Student: An asparagine in a target loop lies at the centre of this site, touched by both CDR1 and CDR3 of a nanobody. The target is bacterial 2-C-methyl-D-erythritol 2,4-cyclodiphosphate synthase.

Target sequence: MRVGHGYDVHKLVEGRKLILGGVEIPHEKGLLGHSDADVLAHAIMDAILGAAALGDIGKHFPDTDDKFKGADSIKLLEHVGMLINEKKYTISNIDSTIIAQRPKLAPYIEKMRKNIANALNIEEDQVNIKATTEEGLGFTGKGEGIASHAVALIFKANS

Starting nanobody: QVQLQESGGGLVQAGESLRLSCAASGGTISDYRVGWFRQAPGKEREFVASINGKSGNTYAMDFVKGRFTISRDNSKNTLYLQMNSLKPEDTAVYYCAAVDRRRQLYHEDFVDYWGQGTQVTVSS

Predicted structure:
Amino acid sequence: MRVGHGYDVHKLVEGRKLILGGVEIPHEKGLLGHSDADVLAHAIMDAILGAAALGDIGKHFPDTDDKFKGADSIKLLEHVGMLINEKKYTISNIDSTIIAQRPKLAPYIEKMRKNIANALNIEEDQVNIKATTEEGLGFTGKGEGIASHAVALIFKANS
Amino acid sequence: QVQLQESGGGLVQAGESLRLSCAASGGTISDYRVGWFRQAPGKEREFVASINGKSGNTYAMDFVKGRFTISRDNSKNTLYLQMNSLKPEDTAVYYCAAVDRRRQLYHEDFVDYWGQGTQVTVSS
């Protein structure tokens, strides 16, 4: 069995939609990035790629490639799931944390779980998502950005 | 142990439609992720589409985007592939496949159970 970890962070700015786990969340600011800046999806992709020793999302979906400009991060997550399966790996489970001072995320977590499980063709109980504040401390606590961590466990076919 | 039996293949003209069926026995398709692979002459077997037997969530490859629809009827323990706007490139043996519902179904090496295949030939 193999473990990987992912971390991502994006700045909160006016004029962007807030998208986490493929869910558009009502808020006065959204996340800045080349894609839809879905920090949870990105952390999960990096965890999966890391577990397979395939680098990170920047290697597979470079910002310099116009076919990924404005890309839906859930669709990129689908491609990562297919990529590791082609390498004869399958996903056991995923655990994750979203670090955000505001908005409150609890009402949206179940839909995020469903979106991620469907994108990876796994069951919802193989995906866990936690949300926490930063207690008003640092850039996340001051509402300057949102960060996410993820851990993925994968295993090789026939092992 | 589930057993899979395809039907509905045949010879058609480009632009026409076919519906493939896969009857399951010895197991319940709601316990599986089920789908279709195809193998054209001289090519490797490739994934086409899948459906979660319990939830009904589907995925199809881009090369069949908008043309093929996968579905299931759990009361009949049967999987379907509706193939519309067929092209000569769709000519292949089509295989029904199943894997445990908790696993992904993109690579043939993960398939636990195969059907025998049904020939689809699309003439121009």

How do they meet?

Tutor: That asparagine is N121, numbering each chain sequentially rather than by an antibody scheme. The binder's CDR3 lies between it and the target helix carrying G81, M82 and N85, and also reaches the target's acidic E123 and D125. These structures, like every gain, loss or neutral result we discuss, are computed rather than measured.

Student: What does the binder change Y106R do in the first trial?

Tutor: It is predicted to be severely damaging. In CDR3, Y106 rests against the target's G81, M82 and N85 and hydrogen-bonds to N121. Arginine yields no reliable binding pose, perhaps because a flexible, charged chain cannot replace a broad ring.

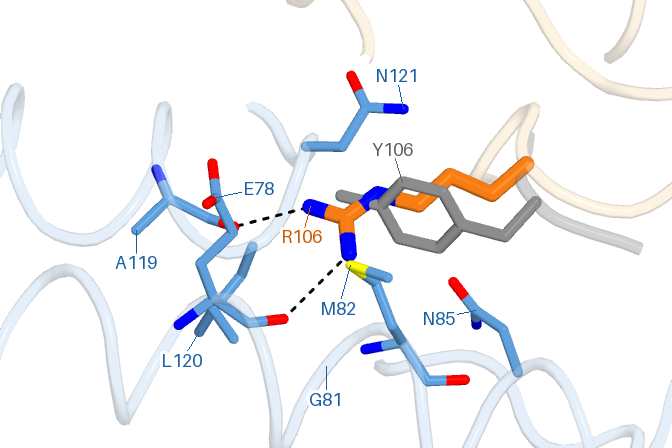
Y106R, with the old side chain gray, the new one orange, and target residues including M82, N85 and N121 blue. These views use one predicted model apiece and draw its polar contacts as dashes; the description keeps to bonds found in a majority of the models.

Student: What about R33K with Y59M?

Tutor: The pair is predicted to be highly advantageous and becomes the baseline. In CDR1, K33 keeps arginine's hydrogen bond to the backbone of target N121 but drops the one to its side chain. In CDR2, M59 still touches target E78 while trading M82 for N121. Slimmer side chains may fit better around that asparagine, though neither change can be credited separately.

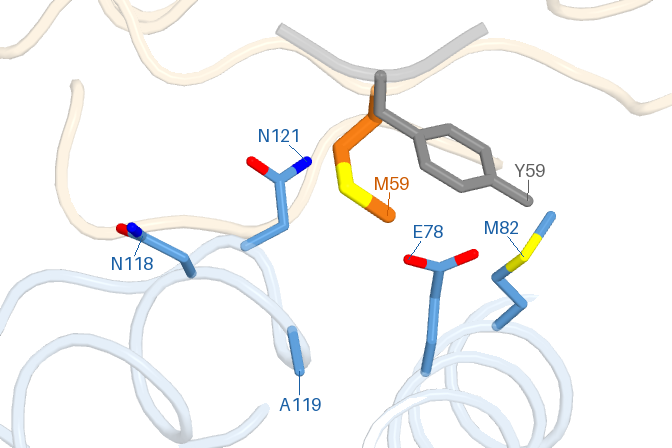
Y59M beside target E78, M82 and N121.

Student: And R102E together with Q104L?

Tutor: Severe damage is predicted. In the baseline's CDR3, R102 forms a salt bridge with target D125, and Q104 hydrogen-bonds to target T90 and the backbone of G81, I91 and L120. The variant cannot be placed with confidence. Glutamate may be repelled, and leucine's side chain cannot hydrogen-bond, but this trial does not separate the two.

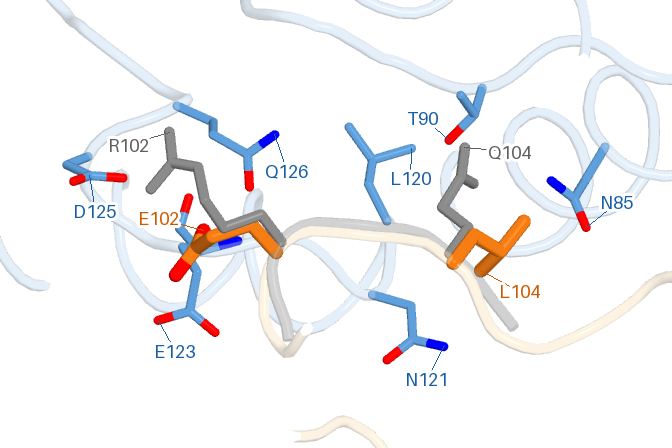
R102E and Q104L laid onto the baseline's pose, near target T90, L120 and D125.

Student: How do Y106I and H107K fare?

Tutor: They are predicted to be very damaging, leaving no dependable pose. Binder Y106 and H107 both hydrogen-bond through their backbones to target N85, and H107 leans on target E86 and K88. Replacing both rings may unseat this stretch of CDR3 from the helix.

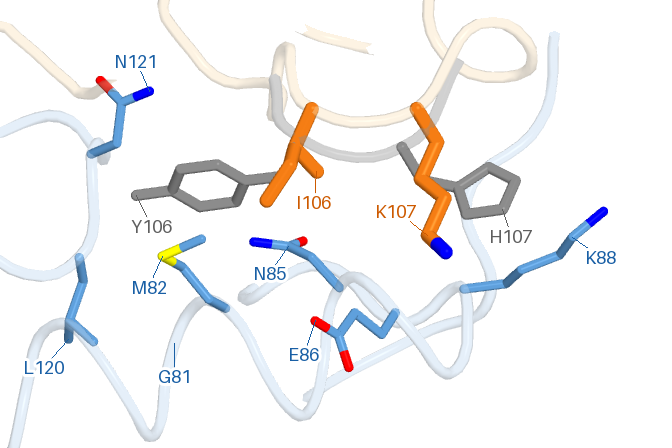
Y106I and H107K near target M82, N85, E86 and K88.

Student: What if the only change is Y106K?

Tutor: That is also predicted to be severely damaging, with no convincing placement. Like arginine, lysine puts a charge where tyrosine covers target G81 and M82, a surface that probably prefers a flat, largely nonpolar partner.

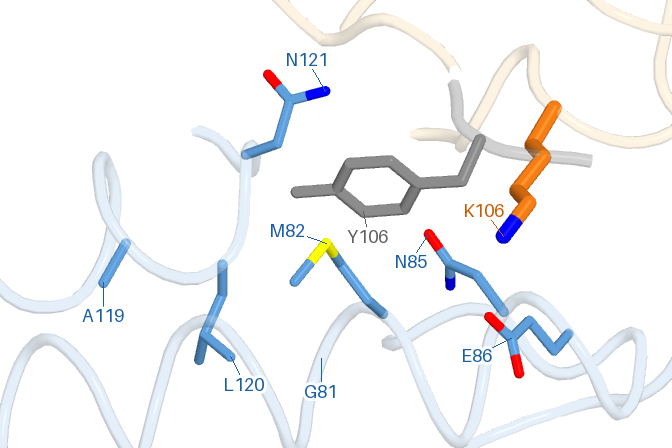
Y106K beside target G81, M82 and N85.

Student: Suppose Y106R comes with R103S?

Tutor: The combination is predicted to be damaging. Binder position 103 only grazes target T90 and N121 with either side chain. R106 touches target N85 but gives up G81, M82 and N121, and binder R102 loses its backbone hydrogen bond to target Q126. The penalty is milder than for Y106R alone, but the baseline differs too, so we cannot credit serine.

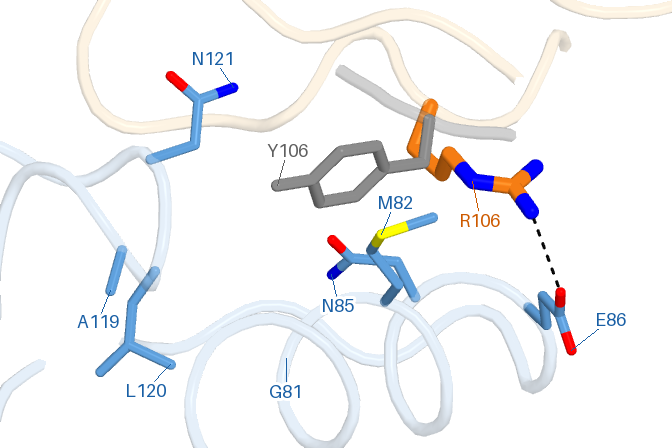
Y106R among target M82, N85, E86 and N121.

Student: What happens with M59Y and Q104R?

Tutor: Together they are predicted to be strongly damaging, and no trustworthy pose emerges. Tyrosine returns in place of the methionine touching target E78 and N121, while arginine may be too long for glutamine's niche against the target backbone. Either could contribute.

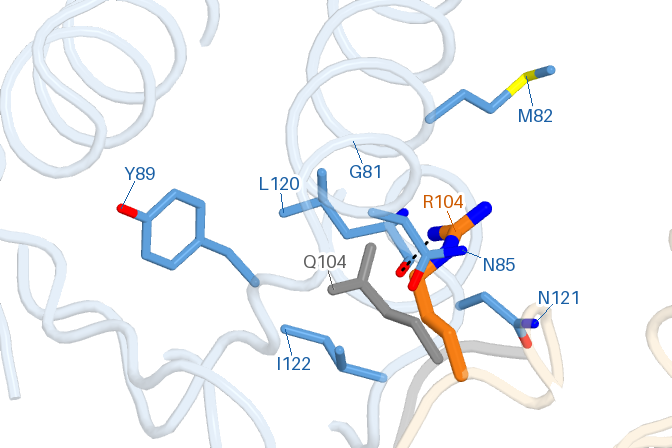
Q104R near target G81, N85, L120 and I122.

Student: And Q104V by itself?

Tutor: It is predicted to be tolerated, about level with the baseline, which keeps Q104. Valine gives up glutamine's hydrogen bonds and touches only target N121, while binder Y106 gains packing and a hydrogen bond with target E86. That may compensate, or glutamine's bonds may barely repay the cost of taking its amide out of water.

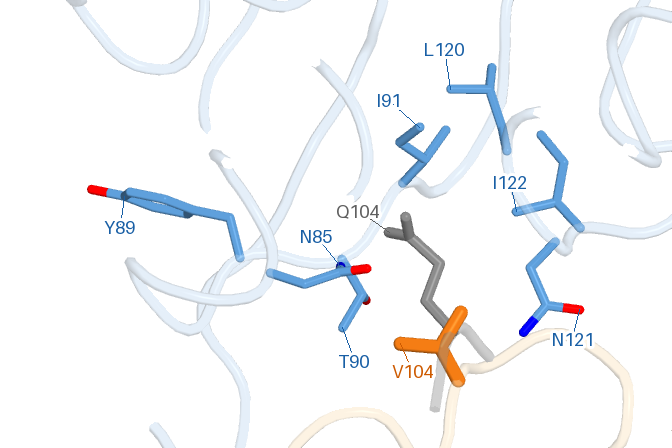
Q104V beside target T90, I91 and N121.

Student: How about N52Q with R102K?

Tutor: These changes are predicted to be damaging. In CDR2, Q52 trades a hydrogen bond to target E123 for one to the I122 backbone. K102 keeps hold of target Q126 but loses the D125 salt bridge, and binder R101 loses its bridge to target E123. New hydrogen bonds elsewhere apparently cannot replace those charge pairs, though neither change is isolated.

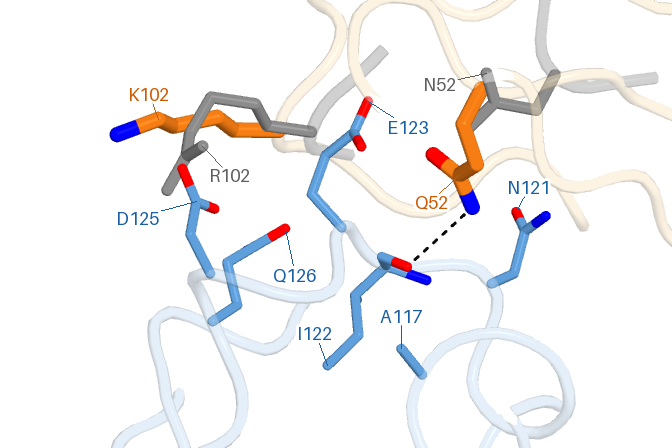
N52Q and R102K near target I122, E123, D125 and Q126.

Student: What does N57D do?

Tutor: The prediction is that it is damaging. In CDR2, N57 lies against target N118 and hydrogen-bonds to its backbone, whereas aspartate hardly makes contact. The shapes are similar, so the loss of the amide's hydrogen-bond donor is a plausible cause.

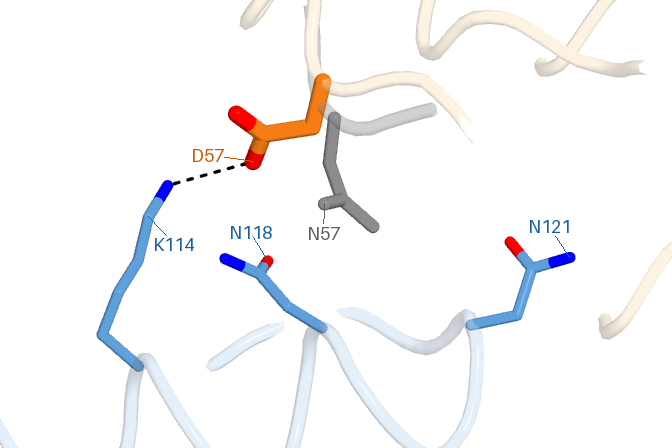
N57D beside target K114, N118 and N121.

Student: And Q104V combined with F110V?

Tutor: This trial is predicted to be damaging. In CDR3, F110 spreads across target N85, K88, Y89, T90 and A157, but valine reaches only A157. Since Q104V alone is tolerated on this baseline, the missing ring probably explains the decline.

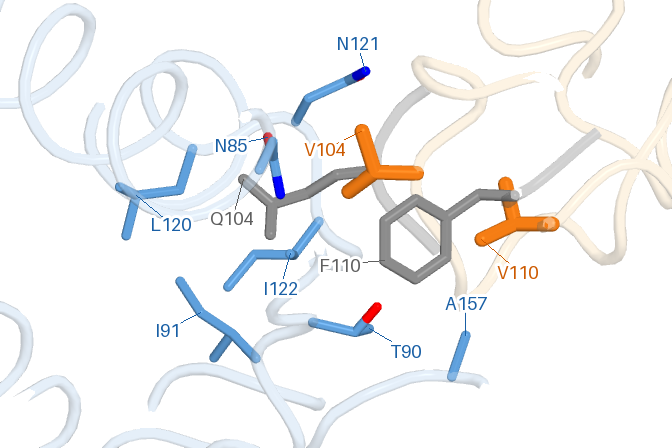
Q104V and F110V near target N85, T90, N121 and A157.

Student: What about L105I?

Tutor: It is predicted to be advantageous and joins the baseline. Either side chain at this CDR3 position merely brushes target N85 and N121, so direct contacts do not explain the gain. Elsewhere, binder S50 gains a hydrogen bond to target N121, binder M59 reaches target M82, and binder Q104 adds a backbone hydrogen bond to target T90 while leaving N121. Isoleucine branches nearer the backbone and may adjust how the loop sits.

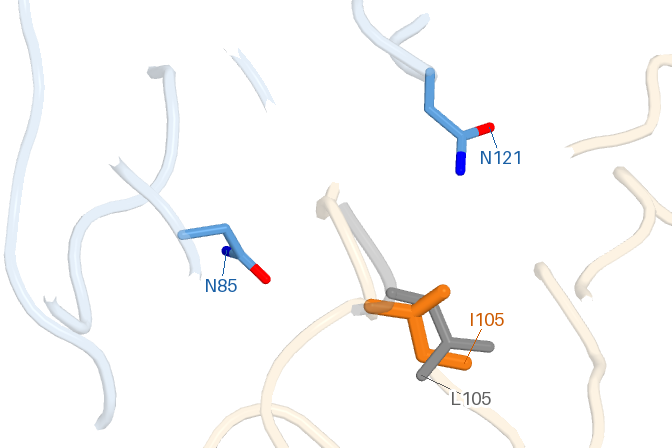
L105I beside target N85 and N121.

Student: How does Y106N compare with that baseline?

Tutor: It is predicted to be severely damaging. Asparagine hydrogen-bonds to target N85 but abandons G81, M82 and N121, and binder M59 comes away from target E78 and M82. A small polar group seems unable to stand in for the ring.

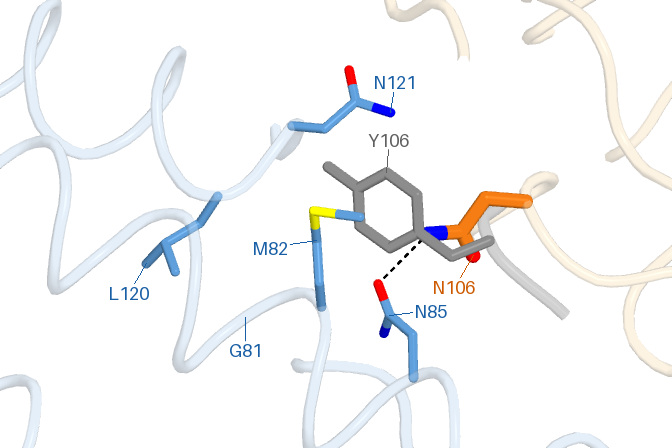
Y106N near target G81, M82, N85 and N121.

Student: And K33S?

Tutor: Heavy damage is predicted, with no reliable pose. Lysine lies against target N121 and hydrogen-bonds to its backbone. Serine can also donate a hydrogen bond, but is probably too short to span the gap.

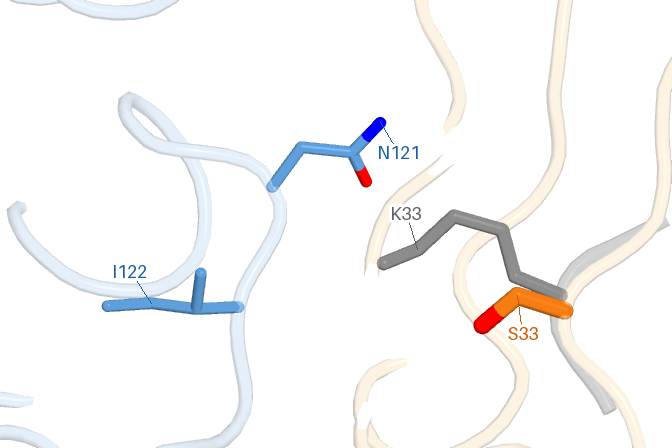
K33S laid onto the baseline's pose, beside target N121 and I122.

Student: What comes of N57L?

Tutor: This change is predicted to be damaging. Leucine keeps contact with target N118 but loses the hydrogen bond to its backbone, and the binder's framework residue M61 parts from target M82. Together with N57D, this suggests that the position needs a donor as well as contact.

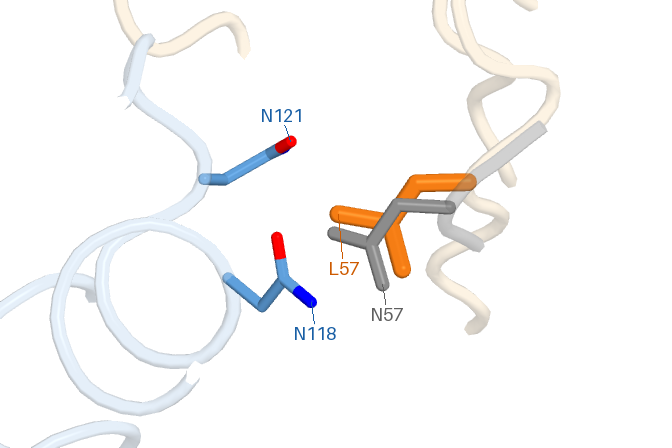
N57L beside target N118 and N121.

Student: What about R102D?

Tutor: It is predicted to be very damaging, and the binder has no credible placement. Arginine pairs with target D125 and rests on Q126. Aspartate is shorter and negative, so it probably replaces attraction with repulsion at this acidic patch.

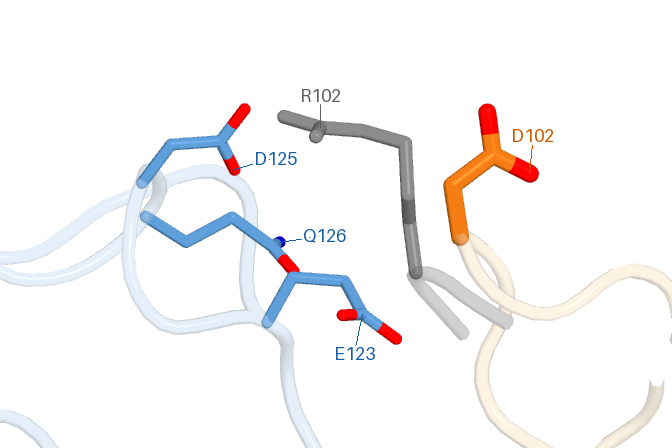
R102D near target E123, D125 and Q126.

Student: How does F110I fare?

Tutor: Isoleucine there is predicted to be damaging. It retains target K88 and A157 but loses N85, Y89 and T90, and binder Q104 no longer hydrogen-bonds to T90. As with valine, being hydrophobic seems insufficient without the ring's breadth.

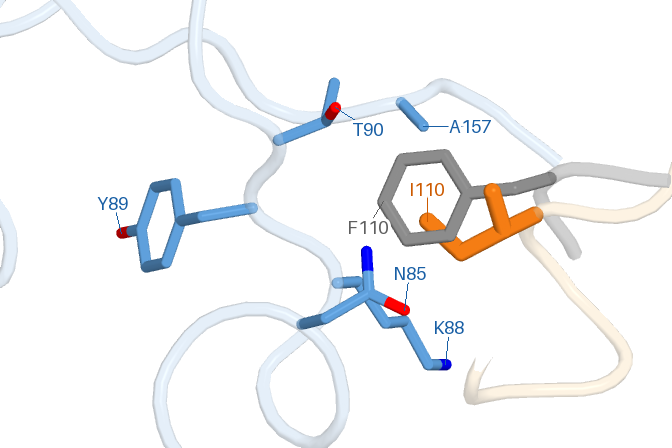
F110I among target N85, K88, Y89, T90 and A157.

Student: And Y106I on its own?

Tutor: It is predicted to be severely damaging, even with binder H107 intact. Isoleucine touches target M82 and N85, but loses G81, N121 and the backbone hydrogen bond to N85. Tyrosine's value appears to lie in linking the helix to the N121 loop.

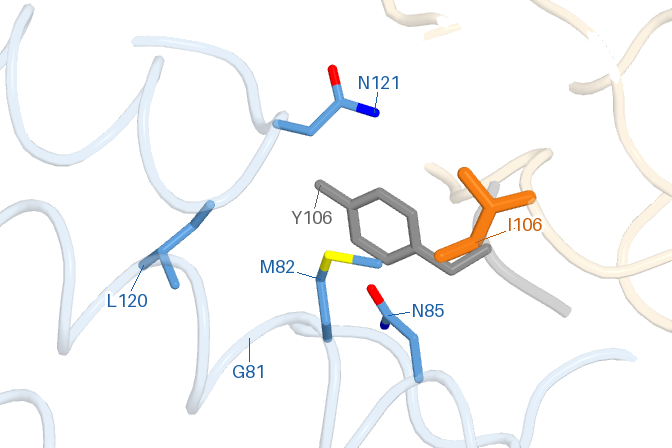
Y106I beside target G81, M82, N85 and N121.

Student: Which design is best overall?

Tutor: The one carrying R33K, Y59M and L105I. It is predicted to be far better than the start, with a confidently modelled interface.

Final nanobody: QVQLQESGGGLVQAGESLRLSCAASGGTISDYKVGWFRQAPGKEREFVASINGKSGNTMAMDFVKGRFTISRDNSKNTLYLQMNSLKPEDTAVYYCAAVDRRRQIYHEDFVDYWGQGTQVTVSS

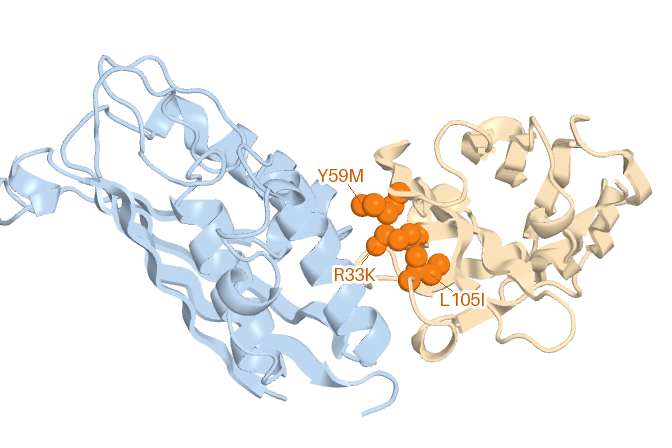
The whole final complex, with the target pale blue, the binder pale orange, and the side chains changed by R33K, Y59M and L105I as orange spheres.

Student: So what does this target want from a binder?

Tutor: The predictions favor aromatic rings in CDR3: Y106 spanning the target's helix and N121, and F110 covering the target surface around K88 and T90. They favor arginine at binder 102 facing target D125, and a neutral amide at binder 57 for the target's N118 backbone. Around target N121, they prefer the binder's long K33 paired with M59, with I105 apparently helping indirectly. Binder 104 accepts valine despite glutamine's hydrogen bonds, so a well-connected residue is not always essential.

On the binder, they argue against basic, small polar or aliphatic replacements for Y106, smaller aliphatic residues at 110, acids at 102, losing the donor at 57, and shortening K33 to serine.